Researcher: The target is a CENP-V/GFA domain-containing protein from Gammaproteobacteria, possibly just one domain of it: MVTGSCICNTIEFEVAGDDFEVVQCHCSKCRRITGSTADAMIVVPRNTLTWIKGLESISTYKSENGGGRSFCGNCGGPLPNEDGDVYWVPAGILNGDYKATVKAHIYVGSKLPWEEIGGSAPQYEENVT

The starting design is an 85-residue minibinder: GKKMKEYVVRITFEEKYMKEASKLHEILRKRFKNSYGSSLQKENGMATIEYFPKSELSAEEVKKVVEEIIKEKKLKGLKVEVEEQ

Modelled complex:
Amino acid sequence: MVTGSCICNTIEFEVAGDDFEVVQCHCSKCRRITGSTADAMIVVPRNTLTWIKGLESISTYKSENGGGRSFCGNCGGPLPNEDGDVYWVPAGILNGDYKATVKAHIYVGSKLPWEEIGGSAPQYEENVT
Amino acid sequence: GKKMKEYVVRITFEEKYMKEASKLHEILRKRFKNSYGSSLQKENGMATIEYFPKSELSAEEVKKVVEEIIKEKKLKGLKVEVEEQ
Repeated sequence: MVTGSCICNTIEFEVAGDDFEVVQCHCSKCRRITGSTADAMIVVPRNTLTWIKGLESISTYKSENGGGRSFCGNCGGPLPNEDGDVYWVPAGILNGDYKATVKAHIYVGSKLPWEEIGGSAPQYEENVT
Repeated sequence: GKKMKEYVVRITFEEKYMKEASKLHEILRKRFKNSYGSSLQKENGMATIEYFPKSELSAEEVKKVVEEIIKEKKLKGLKVEVEEQ
């Protein structure tokens, strides 16, 4: 089990497993929602993520074109967002030592021009599908 | 032995009862061992929490456990449904 939380620790969750795959999305919406160069997301099955406490403090934004994000209503910290049969987990909020491999960079055609994408993971102009 | 069955426990409530629903969910997570998964959906002033316990109990027995907790903890405003998956 790997745990995670928002900055203020009002909201805590746990995920089964200790070895995860990361997708980094460089699209403009992902850059805006994170305020960063990309959104680094871990995808886990819905049945492997359990909220430990603070469900009442979760806020969710959903755009008209789909896509959404969950965050702590107290501190604004990003949280796992439920999407069908999976959760998209912000990779930076998991605690402790766990293994992660970057599987892909997607929407790299929309990356910031000053960003240099490191590593050897495949880069895609759009989604991998 | 008896086979573990998989359930959805669905708690539906007006958003003003979010603290009561969150408390029930925290209790259920501790009651049902080796059970993982949570969902929270909000729409039009209503909310739904789903929990996915595994148990040898029947659906009616699982529902009774949940209702007994609601009664014991005096949790208001929560509607509970239990479905086998």

How does it sit?

Modeller: Every structure and outcome here is computed, with no laboratory measurement behind it. The binder's first helix lies along the target's T50 to E56 stretch. Its second strand runs alongside, making backbone hydrogen bonds with the target's L49 and T50. This design is our initial parent sequence, meaning the best so far.

Researcher: The first trial is L to R at position 40. This leucine, on the binder's second strand, rests against the target's L55 and I58. Does the variant gain or lose affinity?

Modeller: It is predicted to lose a great deal, and no reliable complex emerges. Arginine probably brings a charge where two greasy side chains favor a nonpolar partner.

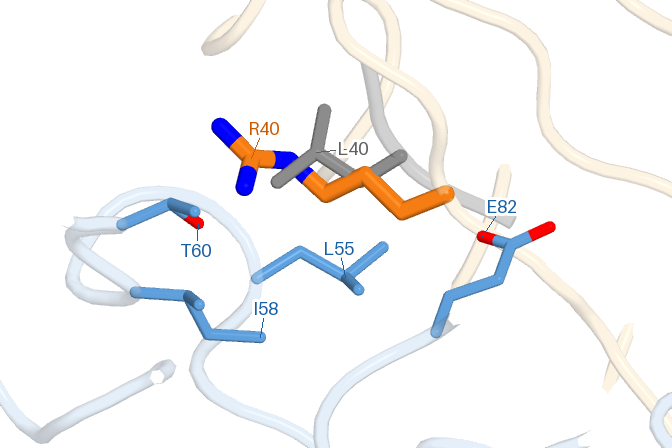
L to R at binder position 40 near target L55, I58, T60 and E82, with the old side chain gray, the new one orange and target residues blue. Here and below, any dashes link polar atoms that lie close in one sampled model; the discussion ignores those that don't recur across predictions.

Researcher: The binder's helical S22 hydrogen-bonds to the target's E56. Could S to D at position 22 boost binding?

Modeller: No, predicted binding falls, and the docking becomes uncertain. Aspartate likely replaces a small hydrogen-bond donor with a negative charge that repels the glutamate.

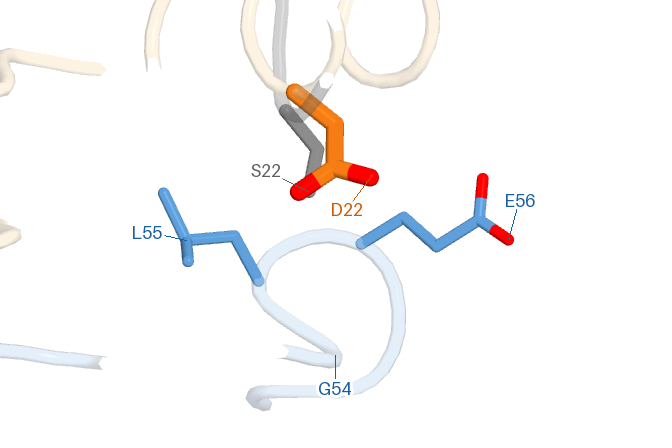
S to D at binder position 22, beside target G54, L55 and E56.

Researcher: K42, on the binder's second strand, hydrogen-bonds to the backbone of target I58. True or false: K to H at position 42 alters binding very little.

Modeller: False; modelled binding deteriorates, leaving no dependable placement. Histidine is shorter and stiffer, so it may not reach that backbone as lysine does.

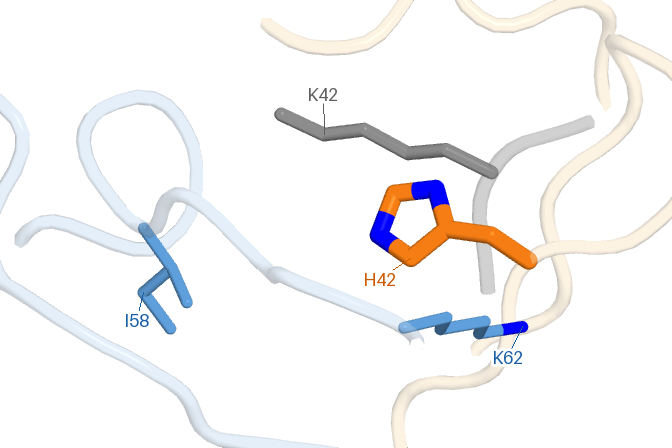
K to H at binder position 42, with target I58 and K62.

Researcher: The binder's M18 leans from the helix onto target E56. With M to R at position 18, would binding suffer?

Modeller: Yes, badly, in the prediction, which finds no convincing complex. Arginine might seem suited to a glutamate, but the target's L55 and I58 are also nearby, so the spot probably prefers a nonpolar chain.

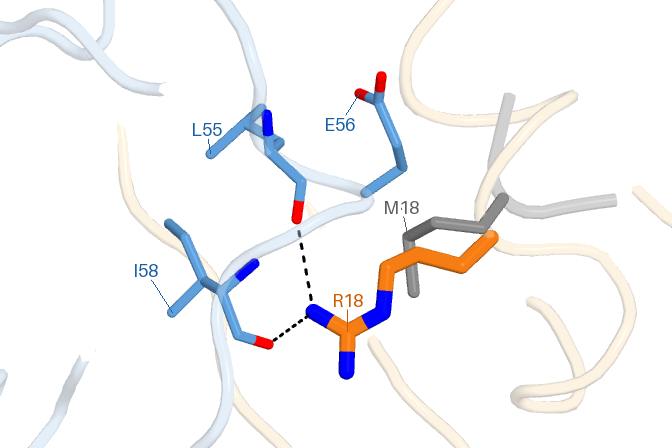
M to R at binder position 18, near target L55, E56 and I58.

Researcher: Suppose we combine H to Y at position 25 with G to L at position 37. The binder's helical H25 touches target W51 and L55, and the backbone of its strand residue G37 hydrogen-bonds to target T50. What happens?

Modeller: Predicted binding decreases sharply, with no clear docking. Added bulk could crowd either site, but this trial cannot separate the two changes.

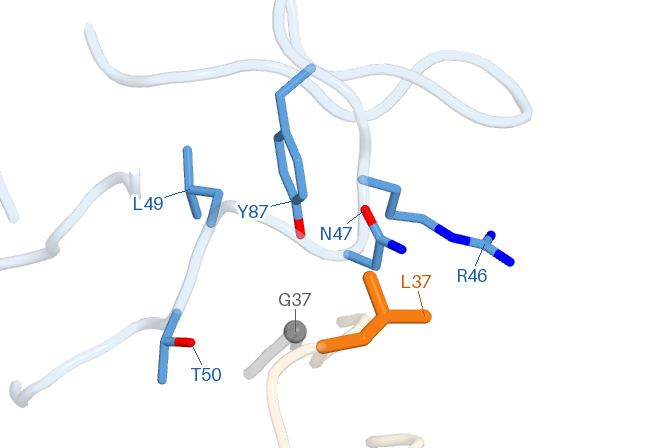
G to L at binder position 37, with target R46, N47, L49, T50 and Y87.

Researcher: Can I order G to P at position 37, where the parent sequence has that backbone bond to target T50, without losing binding?

Modeller: No, expect a steep drop; the binder finds no settled position. Proline lacks a backbone NH and restricts the chain, and its ring fills space glycine leaves open. Any of these could disturb the strand contact.

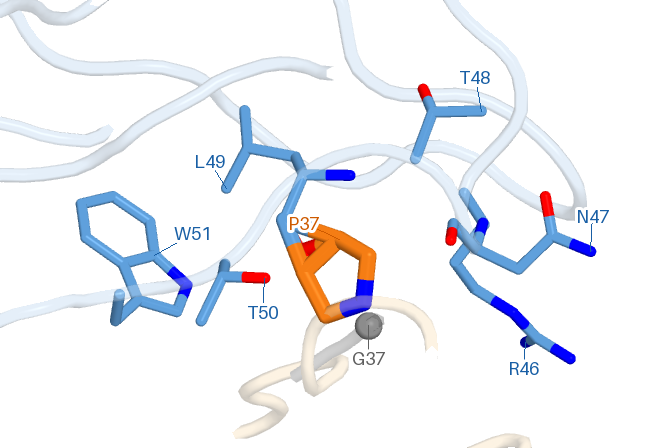
G to P at binder position 37, beside target R46 through W51.

Researcher: Take G to L at position 37 alone, again replacing the glycine bonded to target T50. Is affinity gained or lost?

Modeller: Much of the predicted affinity is lost, along with any trustworthy docking. This change is therefore enough to account for the paired result. Leucine keeps its backbone NH, which suggests that lack of room is the trouble.

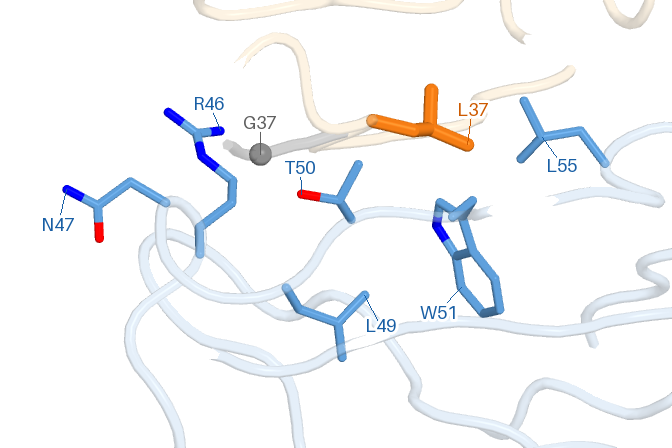
G to L at binder position 37, laid onto the earlier design's pose, with target R46, N47, L49, T50, W51 and L55.

Researcher: Could G to Y at position 37 boost binding, offering a ring where glycine has only its backbone bond to target T50?

Modeller: No, computed binding is greatly reduced, and the complex is unresolved. Proline, leucine and tyrosine all fit one inference: the strand passes too close to the target here for a sizeable side chain.

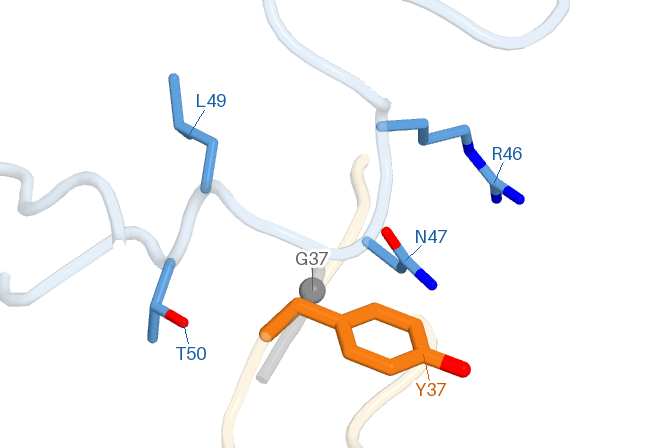
G to Y at binder position 37, near target R46, N47, L49 and T50.

Researcher: The binder's neighboring S38 makes backbone hydrogen bonds with target L49 and Y87, touches W51 and bonds to its backbone. True or false: S to Y at position 38 makes little difference.

Modeller: False; predicted binding deteriorates severely, with no credible arrangement. Tyrosine keeps a hydroxyl but carries it much farther out, and its ring probably pushes the paired strands apart.

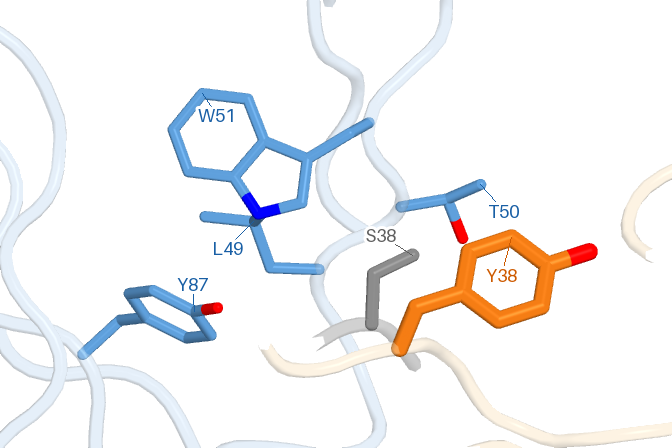
S to Y at binder position 38, with target L49, T50, W51 and Y87.

Researcher: The binder's helical K19 lies against target E56. Would binding suffer from K to R at position 19?

Modeller: No, it is expected to hold steady. Arginine forms a salt bridge with E56, but lysine already supplies positive charge there, which may be why little is gained. The parent sequence keeps lysine.

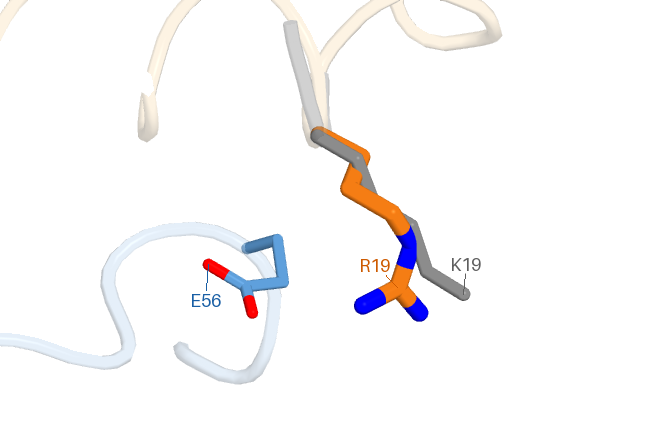
K to R at binder position 19, beside target E56.

Researcher: The binder's helical E26 touches target K53 but sits near the like-charged E56. What happens with E to F at position 26?

Modeller: Modelled binding decreases, and the placement becomes doubtful. Removing the repulsion is apparently not enough; a polar side chain may suit the lysine and neighboring backbone better than a hydrophobic ring.

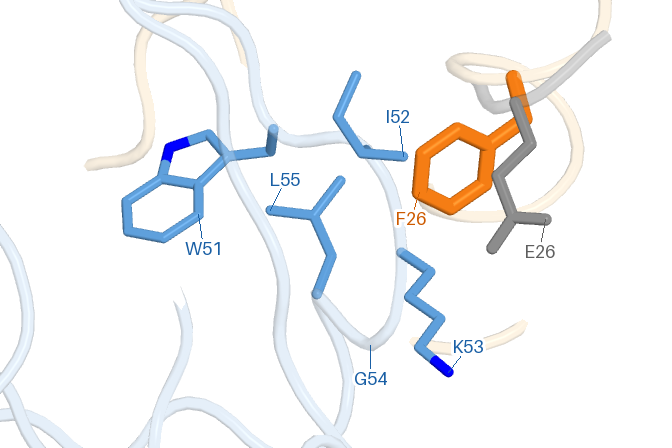
E to F at binder position 26, with target W51 through L55.

Researcher: F13, on the binder's first strand, has no lasting contact with the target. Can I order F to T at position 13 without losing binding?

Modeller: Yes, predicted binding improves, and this becomes the parent sequence. Threonine makes no steady contact either, but the binder's M18 now also touches target L55. The smaller residue may let the helix settle differently, though the contacts don't establish that.

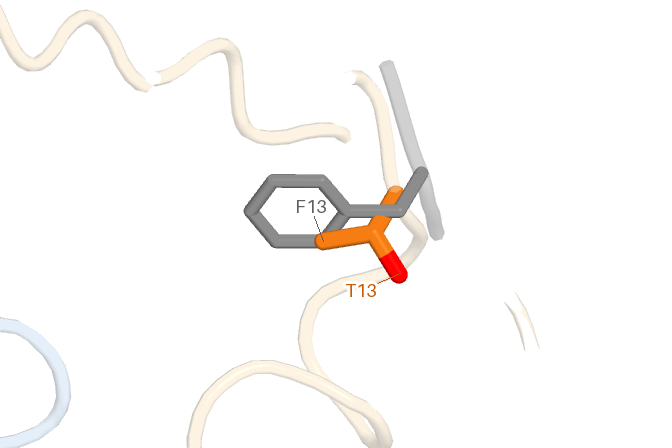
F to T at binder position 13, with no target residue close enough to draw.

Researcher: The binder's H25 still rests on target W51 and L55. Does H to R at position 25 gain or lose affinity?

Modeller: It loses heavily in the prediction, and no firm docking remains. A flexible, charged chain is probably a poor substitute for a flat ring against tryptophan and leucine.

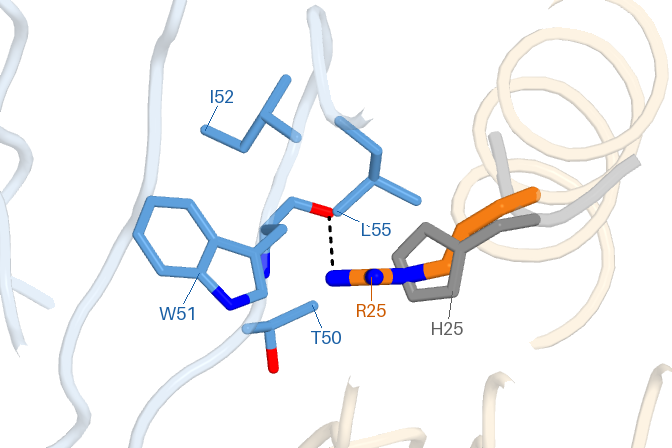
H to R at binder position 25, near target T50, W51, I52 and L55.

Researcher: The binder's S22 now hydrogen-bonds to the backbone of target L55 as well as to E56. Could S to Y at position 22 boost binding?

Modeller: No, predicted binding plunges, without a believable complex. Taken with the aspartate result, this suggests a tight site that favors a small, neutral donor.

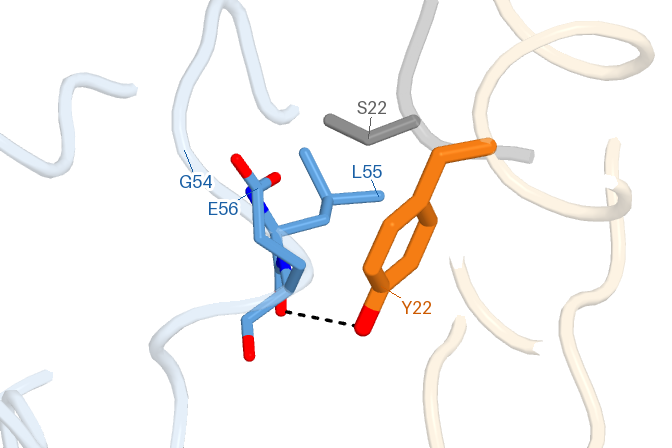
S to Y at binder position 22, beside target G54, L55 and E56.

Researcher: True or false: H to Y at position 25 alone, replacing the ring against target W51 and L55, barely affects binding.

Modeller: False; computed binding improves, and the change joins the parent sequence. Tyrosine keeps both contacts and adds a hydrogen bond to the W51 backbone. Binder E26 gains a bond to the backbone of target G54, while binder S22 loses its bond to L55 and S38 stops packing against W51. Unlike arginine, tyrosine offers both a flat ring and a neutral donor, which likely suits this patch. Its earlier pairing with leucine at 37 may have hidden that benefit.

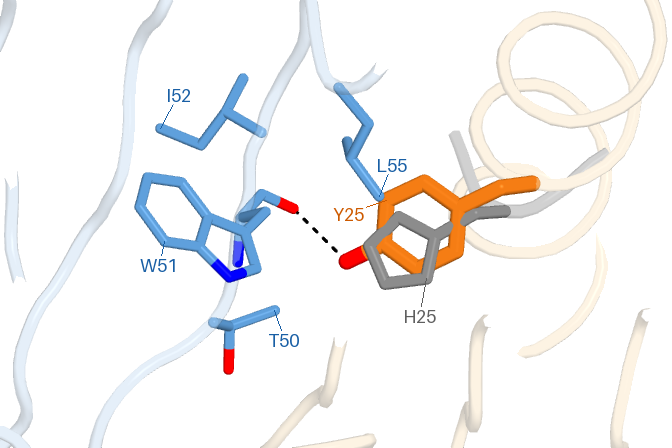
H to Y at binder position 25, with target T50, W51, I52 and L55.

Researcher: The binder's helical R29 forms a salt bridge with target E14 and touches T50; its strand residue Q41 hydrogen-bonds to target E82. With R to Y at position 29 and Q to K at position 41 together, would binding suffer?

Modeller: No, it is predicted to improve, and both are carried forward. Y29 hydrogen-bonds to E14 and lies across target E14, T50 and I52, while K41 forms a salt bridge with E82. Binder S22 regains its L55 bond and binder F52 meets target R46, though binder Y36 and S39 lose contact with target M1 and E82, respectively. Broader packing or the new charge pair could be responsible; neither change is tried alone.

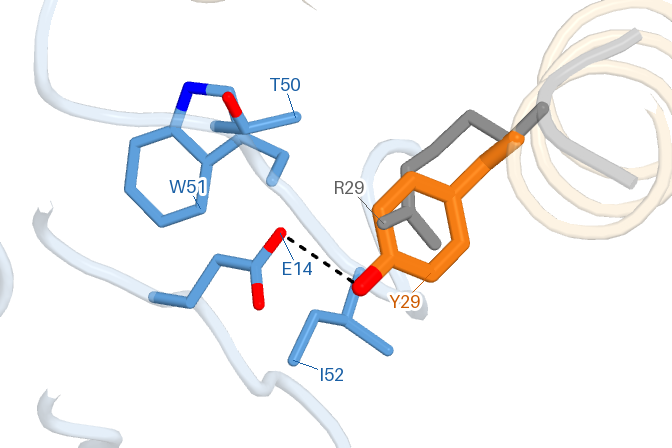
R to Y at binder position 29, near target E14, T50, W51 and I52.

Researcher: F52, on the binder's third strand, now rests against target R46. What happens with F to R at position 52?

Modeller: Predicted binding increases, and the parent sequence takes the change. The local contact doesn't explain this, since two positive charges now sit close together. Binder S35 gains a hydrogen bond to target T50 and binder S38 packs against T50, while S22 loses its L55 bond again. A small shift in seating may outweigh the repulsion.

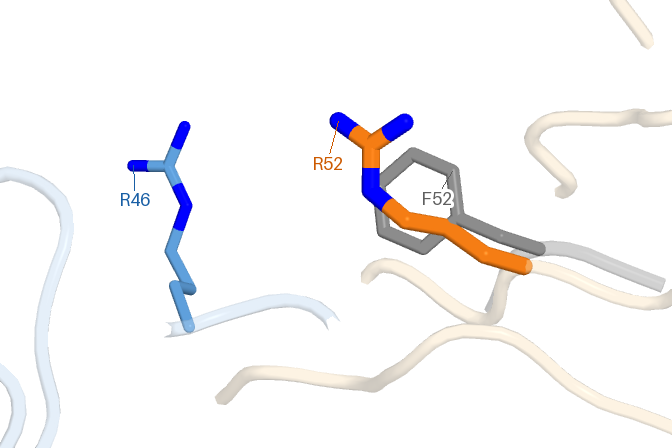
F to R at binder position 52, beside target R46.

Researcher: Which design is best overall?

Modeller: The one carrying T13, Y25, Y29, K41 and R52. Its interface is modelled with confidence, and its predicted binding is far better than the starting design's: GKKMKEYVVRITTEEKYMKEASKLYEILYKRFKNSYGSSLKKENGMATIEYRPKSELSAEEVKKVVEEIIKEKKLKGLKVEVEEQ

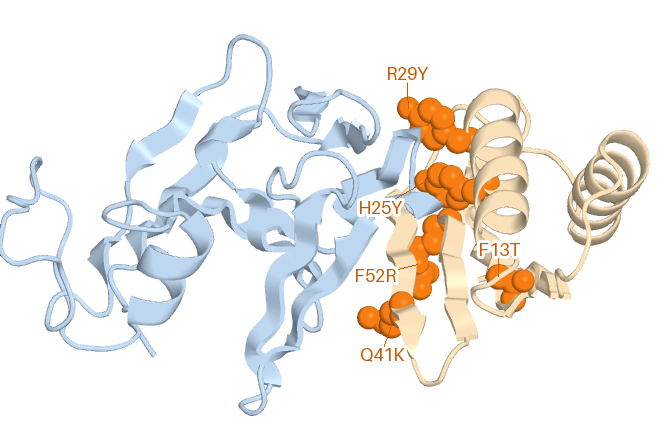
The final complex, with the target pale blue, the binder pale orange and side chains that differ from the start as orange spheres.

Researcher: What does this target want from a binder?

Modeller: The predictions favor a close-lying strand beside target L49 to W51, with glycine at binder position 37 and serine at 38. They favor nonpolar chains at binder 18 and 40 around target L55, and tyrosine at 25 against W51. Polar contacts border that patch: serine at binder 22 and lysine or arginine at 19 for target E56, glutamate at 26 near K53 and G54, and lysine at 42 for the I58 backbone.

Tyrosine at binder 29 and lysine at 41, facing target E14 and E82, are supported only as a pair. Threonine at 13 and arginine at 52 are favored for unclear reasons. The predictions argue against bulk at binder 22, 37 and 38, proline at 37, arginine at 18, 25 and 40, negative charge at 22, phenylalanine at 26 and histidine at 42.